The target is the WIF domain of human tyrosine-protein kinase RYK.

Target sequence: LYLSEDEVRRLIGLDAELYYVRNDLISHYALSFSLLVPSETNFLHFTWHAKSKVEYKLGFQVDNVLAMDMPQVNISVQGEVPRTLSVFRVELSCTGKVDSEVMILMQLNLTVNSSKNFTVLNFKRRKMC

Starting nanobody, numbered sequentially along the chain: QLQLVESGGGLVQAGGSMRLSCAASGTILNLNMGWHRQAPGKQRELVARIYGSSTKYDDSVKGRFTISRDNTKNTVYLQMNSLKVEDTAVYYCAAAEFYFPDDRLEDYDYWGQGTQVTVSS

In silico complex, binder last:
């Protein structure tokens, strides 16, 4: 699970990939970042795949529903992580009613094979509305 | 610990109307708030939920039930119109700190005690 070079360039202005999970290793350092999302940027892109059966569930927390609509995704919020390299998209839309920096937490719950291995990944974003 | 208390249930004739209220002990502004019901011998099911400006209804109640909230009173309402005998159930208020768009029962963190709604023919 990572942000592509294009996505990192759009958000941070660097020519690099940002890995959250690589070779079954979690980067807690990368997950600690609260990345800024400029007001003109309404879509985030995440790149992922799994080599084995991994089930996922996506949830969201927003600290100001007056400023931002609920986040939307172009995939099912529960299912299996794709076996091939795939991109999913998260839409972040301001209501236009309130100007505010909105803290967004995307929670990705992962279950590997036997459900005994339960992992929670939290992705932090600050959307300018 | 957020506490939820339902009120407004009772007996009503088919075709009638009733409004349920759910009073919360704290702010509900950023919570996913839902009404669920459990009929005798059936599983608990989502009736309606509200998160921000977004609402969702079970197909069996669309056009008849309306969920709303008053954030200043920390209260969620379920307006039930054109009631049918099939709407007879215990109605539960629930709240979730994380919004999961598929609104599964296990996603709700806080539950009220329930209020009985009985629709007579």
């Amino acid at each position: 699970l990572y942000l592509s070079e294009d996505e990192v360039r759009r958000l941070i202005g660097l020519d690099a990939e940002l890995y959250y999970v690589r070779n079954d290793l979690i980067s807690h350092y990368a997950l600690s970042f609260s990345l800024l999302v400029p007001s003109e940027t309404n879509f985030l892109h995440f790149t992922w795949h799994a080599k084995s059966k991994v089930e996922y569930k996506l949830g969201f927390q927003v600290d100001n529903v007056l400023a931002m609509d609920m986040p939307q995704v172009n995939i099912s919020v529960q299912g299996e992580v794709p076996r091939t390299l795939s991109v999913f998209r998260v839409e972040l839309s301001c209501t236009g009613k309130v100007d505010s920096e909105v803290m967004i937490l995307m929670q990705l719950n992962l279950t590997v094979n036997s459900s005994k291995n339960f992992t929670v990944l939290n992705f932090k974003r600050r959307k300018m509305c | 610990q957020l506490q939820l208390v339902e009120s407004g249930g009772g007996l009503v004739q088919a075709g009638g109307s009733m409004r349920l209220s759910c009073a919360a002990s704290g702010t509900i502004l950023n919570l996913n708030m839902g009404w669920h019901r459990q009929a005798p011998g059936k599983q608990r099911e989502l009736v309606a939920r509200i998160y921000g400006s977004s609402t969702k209804y079970d197909d069996s109640v669309k056009g008849r039930f309306t969920i709303s909230r008053d954030n200043t009173k920390n209260t969620v309402y379920l307006q039930m119109n054109s009631l049918k005998v099939e709407d007879t159930a215990v109605y539960y208020c629930a709240a979730a700190e994380f919004y999961f768009p598929d609104d599964r029962l296990e996603d709700y963190d806080y539950w009220g005690q329930g209020t009985q709604v009985t629709v007579s023919s």

All structures and binding outcomes here are computed predictions, and none comes from an experiment.

## Candidate 1

Assuming the binder acquires leucine 29 to phenylalanine in CDR1, the complex is predicted to be about as stable as before. Neither version docks reliably, and the starting design remains the template, the design on which mutations are made.

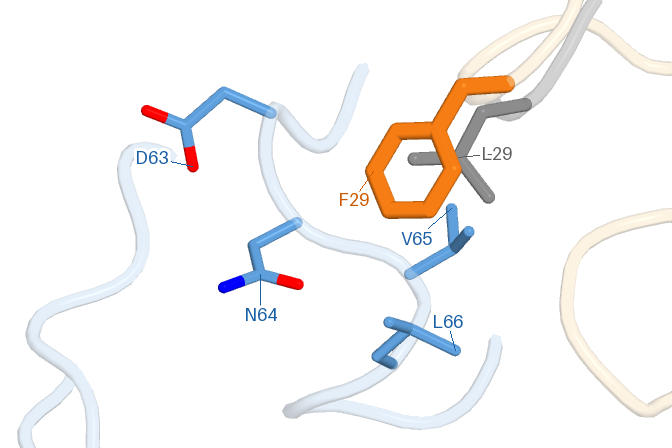
Leucine 29 to phenylalanine, with the old side chain gray, the new one orange, and target Asp63 through Leu66 blue. Here and below, any dashes link polar atoms that lie close in one sampled model; some don't hold up in repeat predictions, and the text doesn't count them.

## Candidate 2

Following phenylalanine 100 to leucine in CDR3, the binder is predicted to bind more weakly. There is no dependable pose to explain why, and the template keeps Phe100.

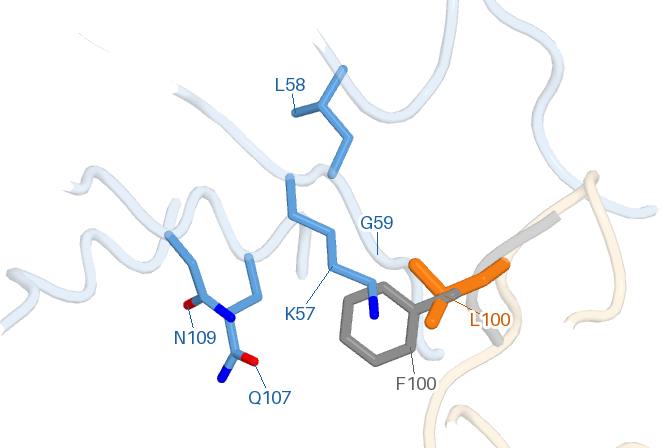
Phenylalanine 100 to leucine, with target Lys57, Leu58 and Gly59.

## Candidate 3

Arginine 49 to tryptophan in CDR2: probable impairment. A positive charge gives way to a bulky ring, but placement on the target stays uncertain. The mutation is dropped.

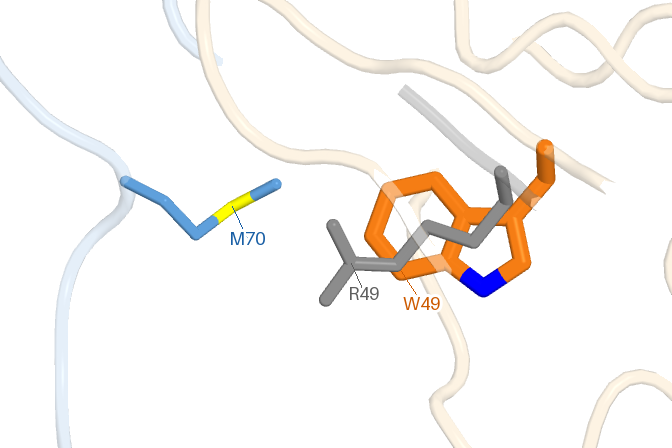
Arginine 49 to tryptophan, with target Met70.

## Candidate 4

With serine 54 to leucine in CDR2, the complex is expected to be about equally stable. The added hydrophobic surface does not settle the binder into a pose, and Ser54 stays.

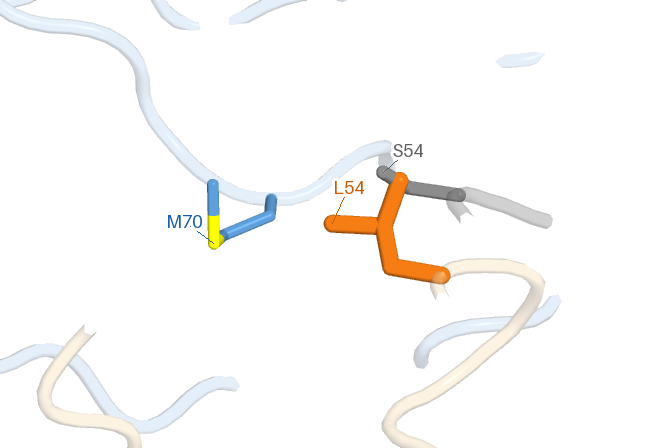
Serine 54 to leucine, with target Met70.

## Candidate 5

After glutamate 106 to glutamine in CDR3, predicted binding is about as strong as before. Removing the charge leaves docking unresolved, and the template is unchanged.

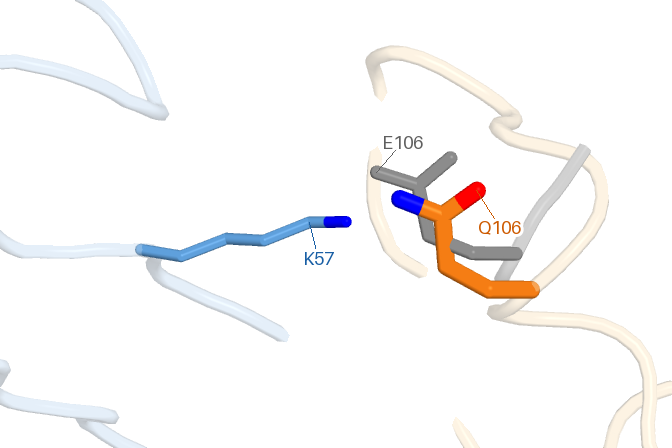
Glutamate 106 to glutamine, with target Lys57.

## Candidate 6

Asparagine 30 to tyrosine in CDR1: likely a setback. A small amide becomes a large aromatic group, with no trustworthy contacts to compare. Asn30 is retained.

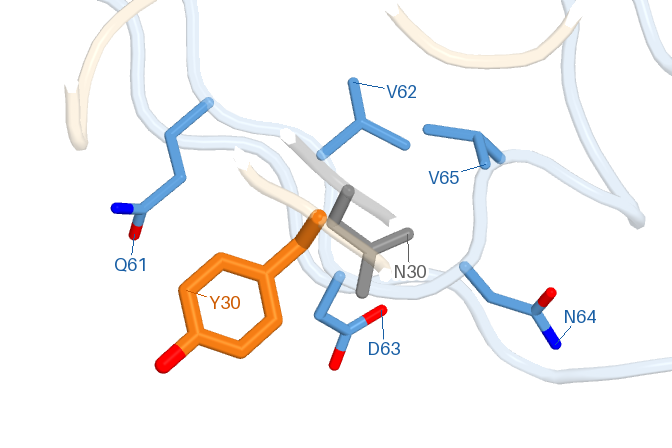
Asparagine 30 to tyrosine, with target Gln61 through Val65.

## Candidate 7

If the binder takes asparagine 30 to leucine, the modelled complex is less stable. Docking remains uncertain, but losses with both leucine and tyrosine suggest that the amide matters. The template keeps it.

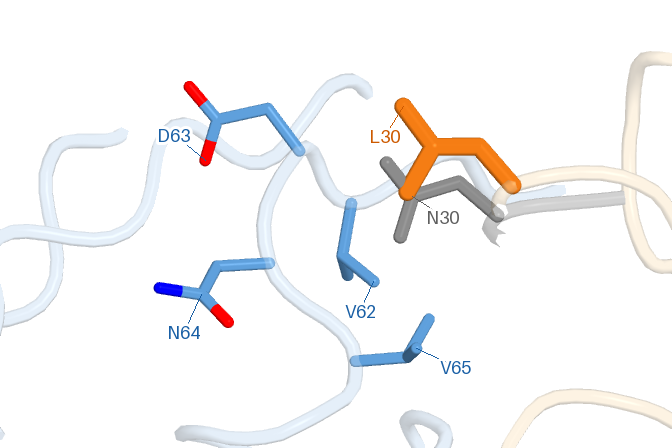
Asparagine 30 to leucine, with target Val62 through Val65.

## Candidate 8

Following phenylalanine 98 to methionine and aspartate 102 to asparagine, both in CDR3, the binder is predicted to bind more strongly. A well-defined pose appears for the first time. Binder Met98 lies across target strand residues Gly59, Phe60, Gln61, Leu105 and Gln107, while binder Asn102 hydrogen bonds to target Gln78.

Flexible methionine may fit this surface better than a rigid ring, and asparagine can donate hydrogen bonds where aspartate only accepts them. Neither mutation can be credited alone. This candidate becomes the template.

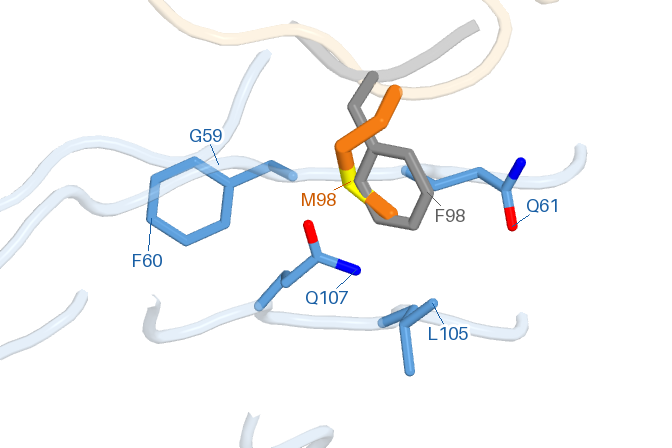
Phenylalanine 98 to methionine, with target Gly59, Phe60, Gln61, Leu105 and Gln107.

## Candidate 9

Methionine 98 to tyrosine: probable severe impairment. The defined pose disappears, along with methionine's packing against the target strands. Neither aromatic residue tried here gives a reliable pose, which suggests the site prefers a slimmer side chain. Met98 stays.

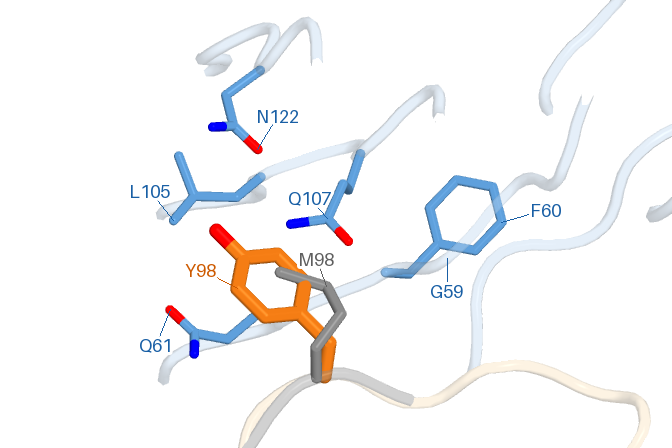
Methionine 98 to tyrosine, with target Gly59 through Gln61, Leu105 and Gln107.

## Candidate 10

Assuming glutamate 97 to tyrosine and arginine 104 to histidine in CDR3, predicted stability is about the same. Binder residue 97 keeps its hydrogen bond to target Gln61, plausibly because it bonds through its backbone. Binder His104 only grazes target Lys57 and Gln78, whereas arginine hydrogen bonds to the latter. Packing of binder Leu29 against target Leu66, and of binder Tyr51 against target Met70, is also lost. The contacts do not explain why this costs so little. Neither mutation is kept.

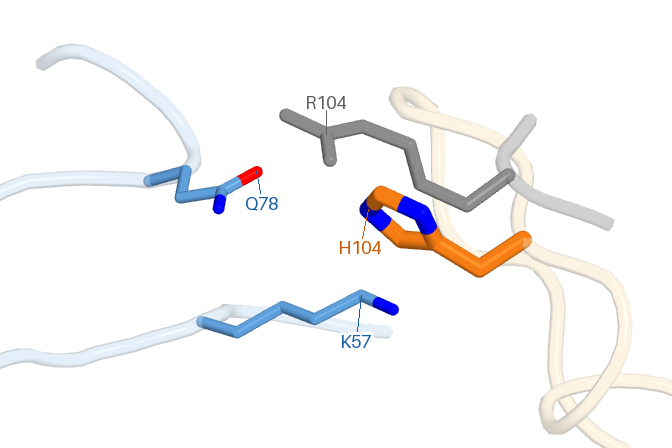
Arginine 104 to histidine, with target Lys57 and Gln78.

## Candidate 11

After methionine 98 to glutamine and arginine 104 to asparagine, computed binding is far weaker. The binder no longer docks convincingly. Glutamine is close to methionine in length but polar, so it may suit the patch around target Leu105 poorly, although losing the arginine's bond to target Gln78 could contribute. The template stands.

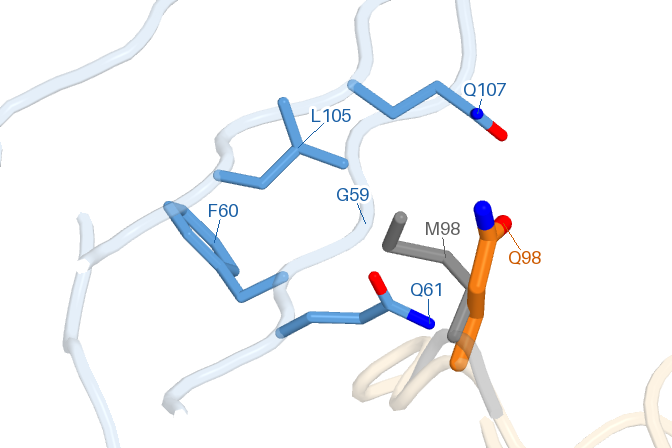
Methionine 98 to glutamine, with target Gly59 through Gln61, Leu105 and Gln107.

## Candidate 12

Asparagine 30 to tyrosine with tyrosine 99 to leucine: likely a large loss. In the template, binder Asn30 rests against target Asp63 and hydrogen bonds to the loop backbone at Asp63 and Val65. Binder Tyr99, in CDR3, pairs backbone to backbone with target Phe60 and leans on target Met70. The candidate has no reliable pose and is discarded. Losing the amide is a plausible cause, given the earlier results at position 30, but the share due to Leu99 is unknown.

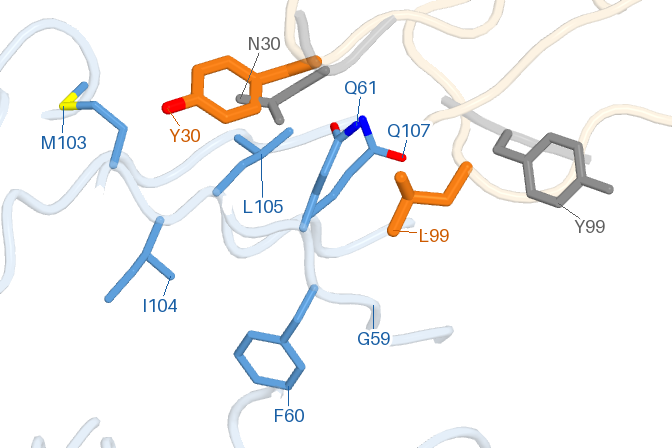
Asparagine 30 to tyrosine and tyrosine 99 to leucine, with the old binder overlaid on the new pose and target Gly59 through Gln61 and Met103 through Leu105 drawn.

## Candidate 13

If the binder acquires glycine 52 to lysine in CDR2, the complex is expected to be less stable. Binder Gly52 just brushes target Val65, and with lysine the pose becomes uncertain. A long, charged side chain may fit poorly beside that hydrophobic residue. Gly52 stays.

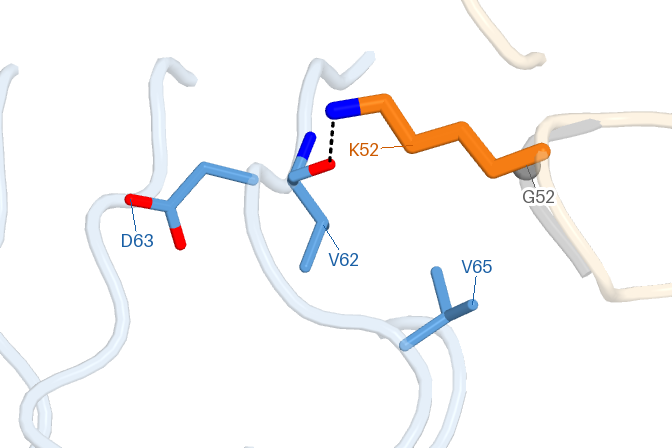
Glycine 52 to lysine, with the old binder overlaid on the new pose and target Val62, Asp63 and Val65 drawn.

## Candidate 14

Following asparagine 102 to tyrosine, predicted binding is slightly weaker. The hydrogen bond to target Gln78 is exchanged for one to target Ser76, and the ring lies against neighboring Val77 and Gln78. The broader contact apparently does not quite replace the amide's bond, and the template keeps Asn102.

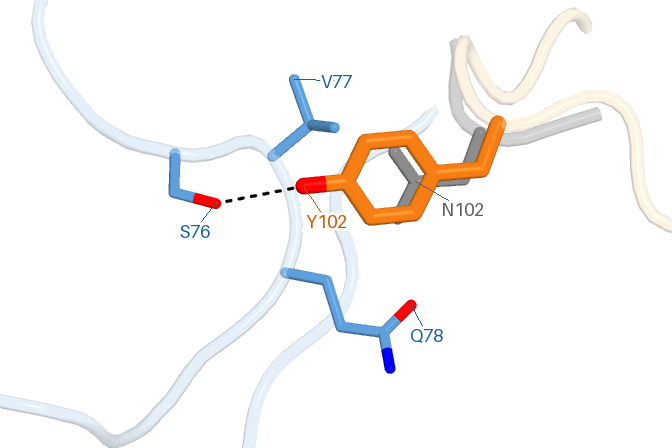
Asparagine 102 to tyrosine, with target Ser76, Val77 and Gln78.

## Candidate 15

Tyrosine 51 to isoleucine in CDR2: probable large improvement. Both side chains pack against target Met70, and isoleucine gives up tyrosine's hydrogen bond to the backbone of target Val62. The contacts alone do not explain the gain, though a compact aliphatic group may let the binder seat more comfortably against the methionine. This candidate becomes the template.

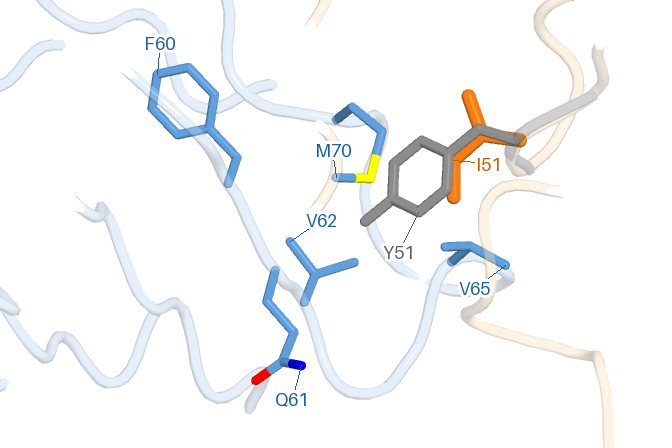
Tyrosine 51 to isoleucine, with target Val62, Val65 and Met70.

## Candidate 16

With aspartate 107 to glutamine in CDR3, the modelled complex is far less stable. Binder Asp107 forms a salt bridge with target Lys57, whereas neutral glutamine finds no lasting partner. Binder Glu106 takes over the bridge, but binder Met98 loses contact with target Leu105, suggesting that the substitute pairing shifts CDR3 unfavorably. Asp107 is retained.

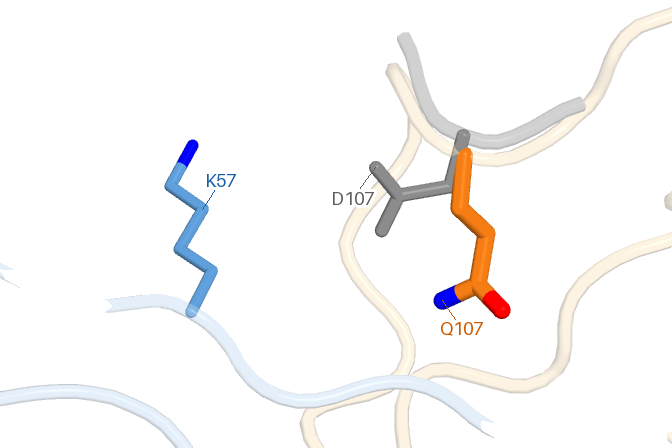
Aspartate 107 to glutamine, with target Lys57.

## Candidate 17

After phenylalanine 100 to arginine and arginine 104 to aspartate, the binder is predicted to bind far more weakly. Binder Phe100 covers target Lys57, Leu58 and Gly59. Arginine keeps part of that packing and hydrogen bonds to the Leu58 backbone, but brings a positive charge close to Lys57. Binder residue 104 loses its faint contact with the same lysine.

Elsewhere, binder Glu97, Met98 and Asn102 lose their respective interactions with target Gln61, Leu105 and Gln78. New contacts from binder Asn30 to target Val65, and from binder Tyr99 to target Pro71 and Gln72, do not compensate. Charge repulsion is a plausible cause, though the two mutations are not separated. Both are dropped.

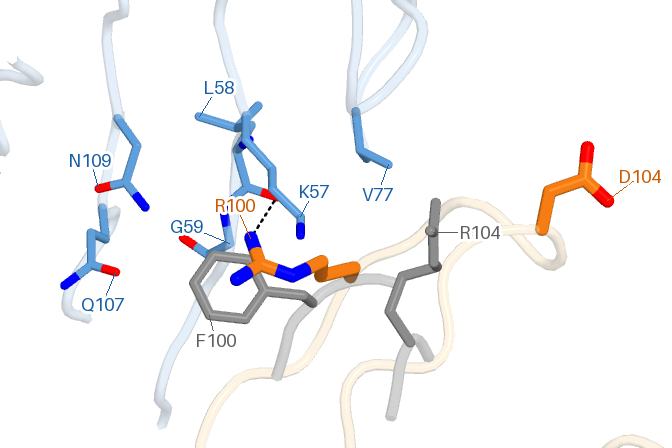
Phenylalanine 100 to arginine and arginine 104 to aspartate, with target Lys57, Leu58, Gly59 and Val77.

## Candidate 18

Tyrosine 99 to phenylalanine: probable slight improvement. The backbone hydrogen bond with target Phe60 and the packing against target Met70 both persist. The hydroxyl thus seems dispensable, and a less polar ring may suit the methionine a little better. Phe99 joins the template.

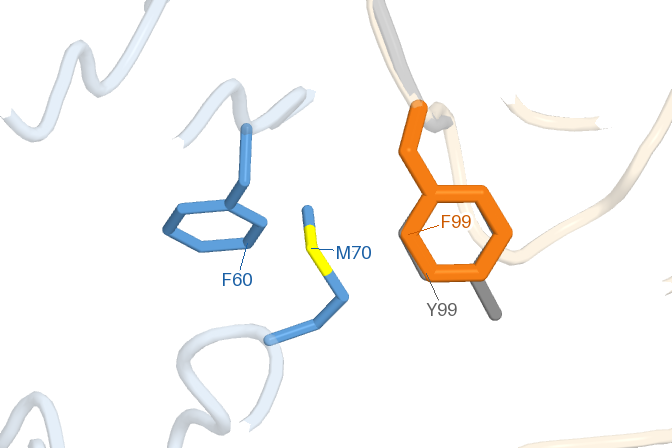
Tyrosine 99 to phenylalanine, with target Phe60 and Met70.

## Candidate 19

Assuming the binder acquires leucine 29 to isoleucine and isoleucine 51 to glutamate, the complex is predicted to be far less stable. In the template, binder Leu29 sits against target Val65 and Leu66, and binder Ile51 against target Met70. The candidate has no dependable pose. A charge beside the methionine is probably costly, although altered branching at position 29 may also matter. Neither mutation is kept.

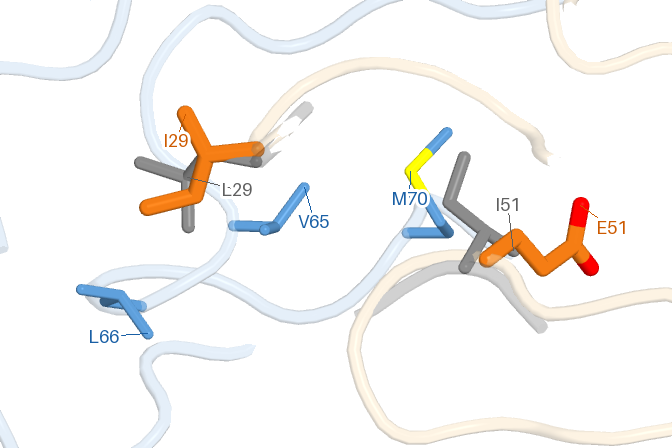
Leucine 29 to isoleucine and isoleucine 51 to glutamate, with target Val65, Leu66 and Met70.

## Final design and target preferences

The best design is candidate 18, predicted to bind far better than the start and with a confidently modelled interface. It carries tyrosine 51 to isoleucine, phenylalanine 98 to methionine, tyrosine 99 to phenylalanine and aspartate 102 to asparagine.

Final sequence: QLQLVESGGGLVQAGGSMRLSCAASGTILNLNMGWHRQAPGKQRELVARIIGSSTKYDDSVKGRFTISRDNTKNTVYLQMNSLKVEDTAVYYCAAAEMFFPNDRLEDYDYWGQGTQVTVSS

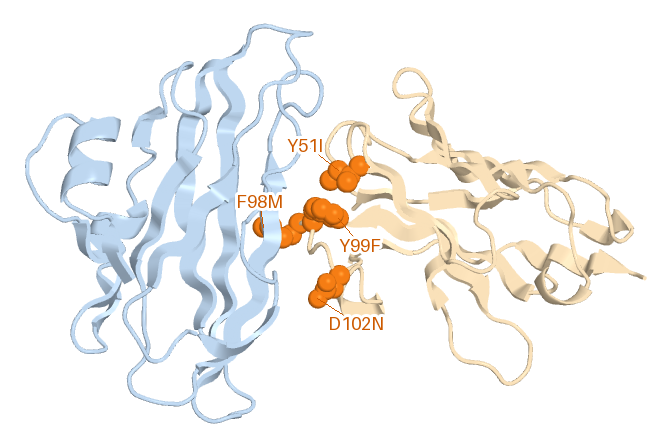
The final complex, with the target pale blue, the binder pale orange, and side chains that differ from the start as orange spheres.

The predictions favor a CDR3 that lies along the target's strands, with backbone hydrogen bonds from binder positions 97 and 99 to target Gln61 and Phe60. The preferred side chains are flexible, nonpolar methionine at 98, phenylalanine at 99 against target Met70, and phenylalanine at 100 over target Lys57 through Gly59. Binder Pro101 rests on target Val77, an amide at 102 bonds to target Gln78, and an acid at 107 pairs with target Lys57.

Outside CDR3, they favor binder Leu29 against target Val65 and Leu66, binder Asn30 bonding to the target backbone from Asp63 through Val65, and a compact hydrophobic residue at 51 beside target Met70. They disfavor tyrosine at binder position 98, tyrosine or leucine at 30, lysine at 52, leucine at 100, and losing the charge at 107. Paired mutations also argue, less directly, against a polar residue at 98, a positive charge at 100 and a negative charge at 51.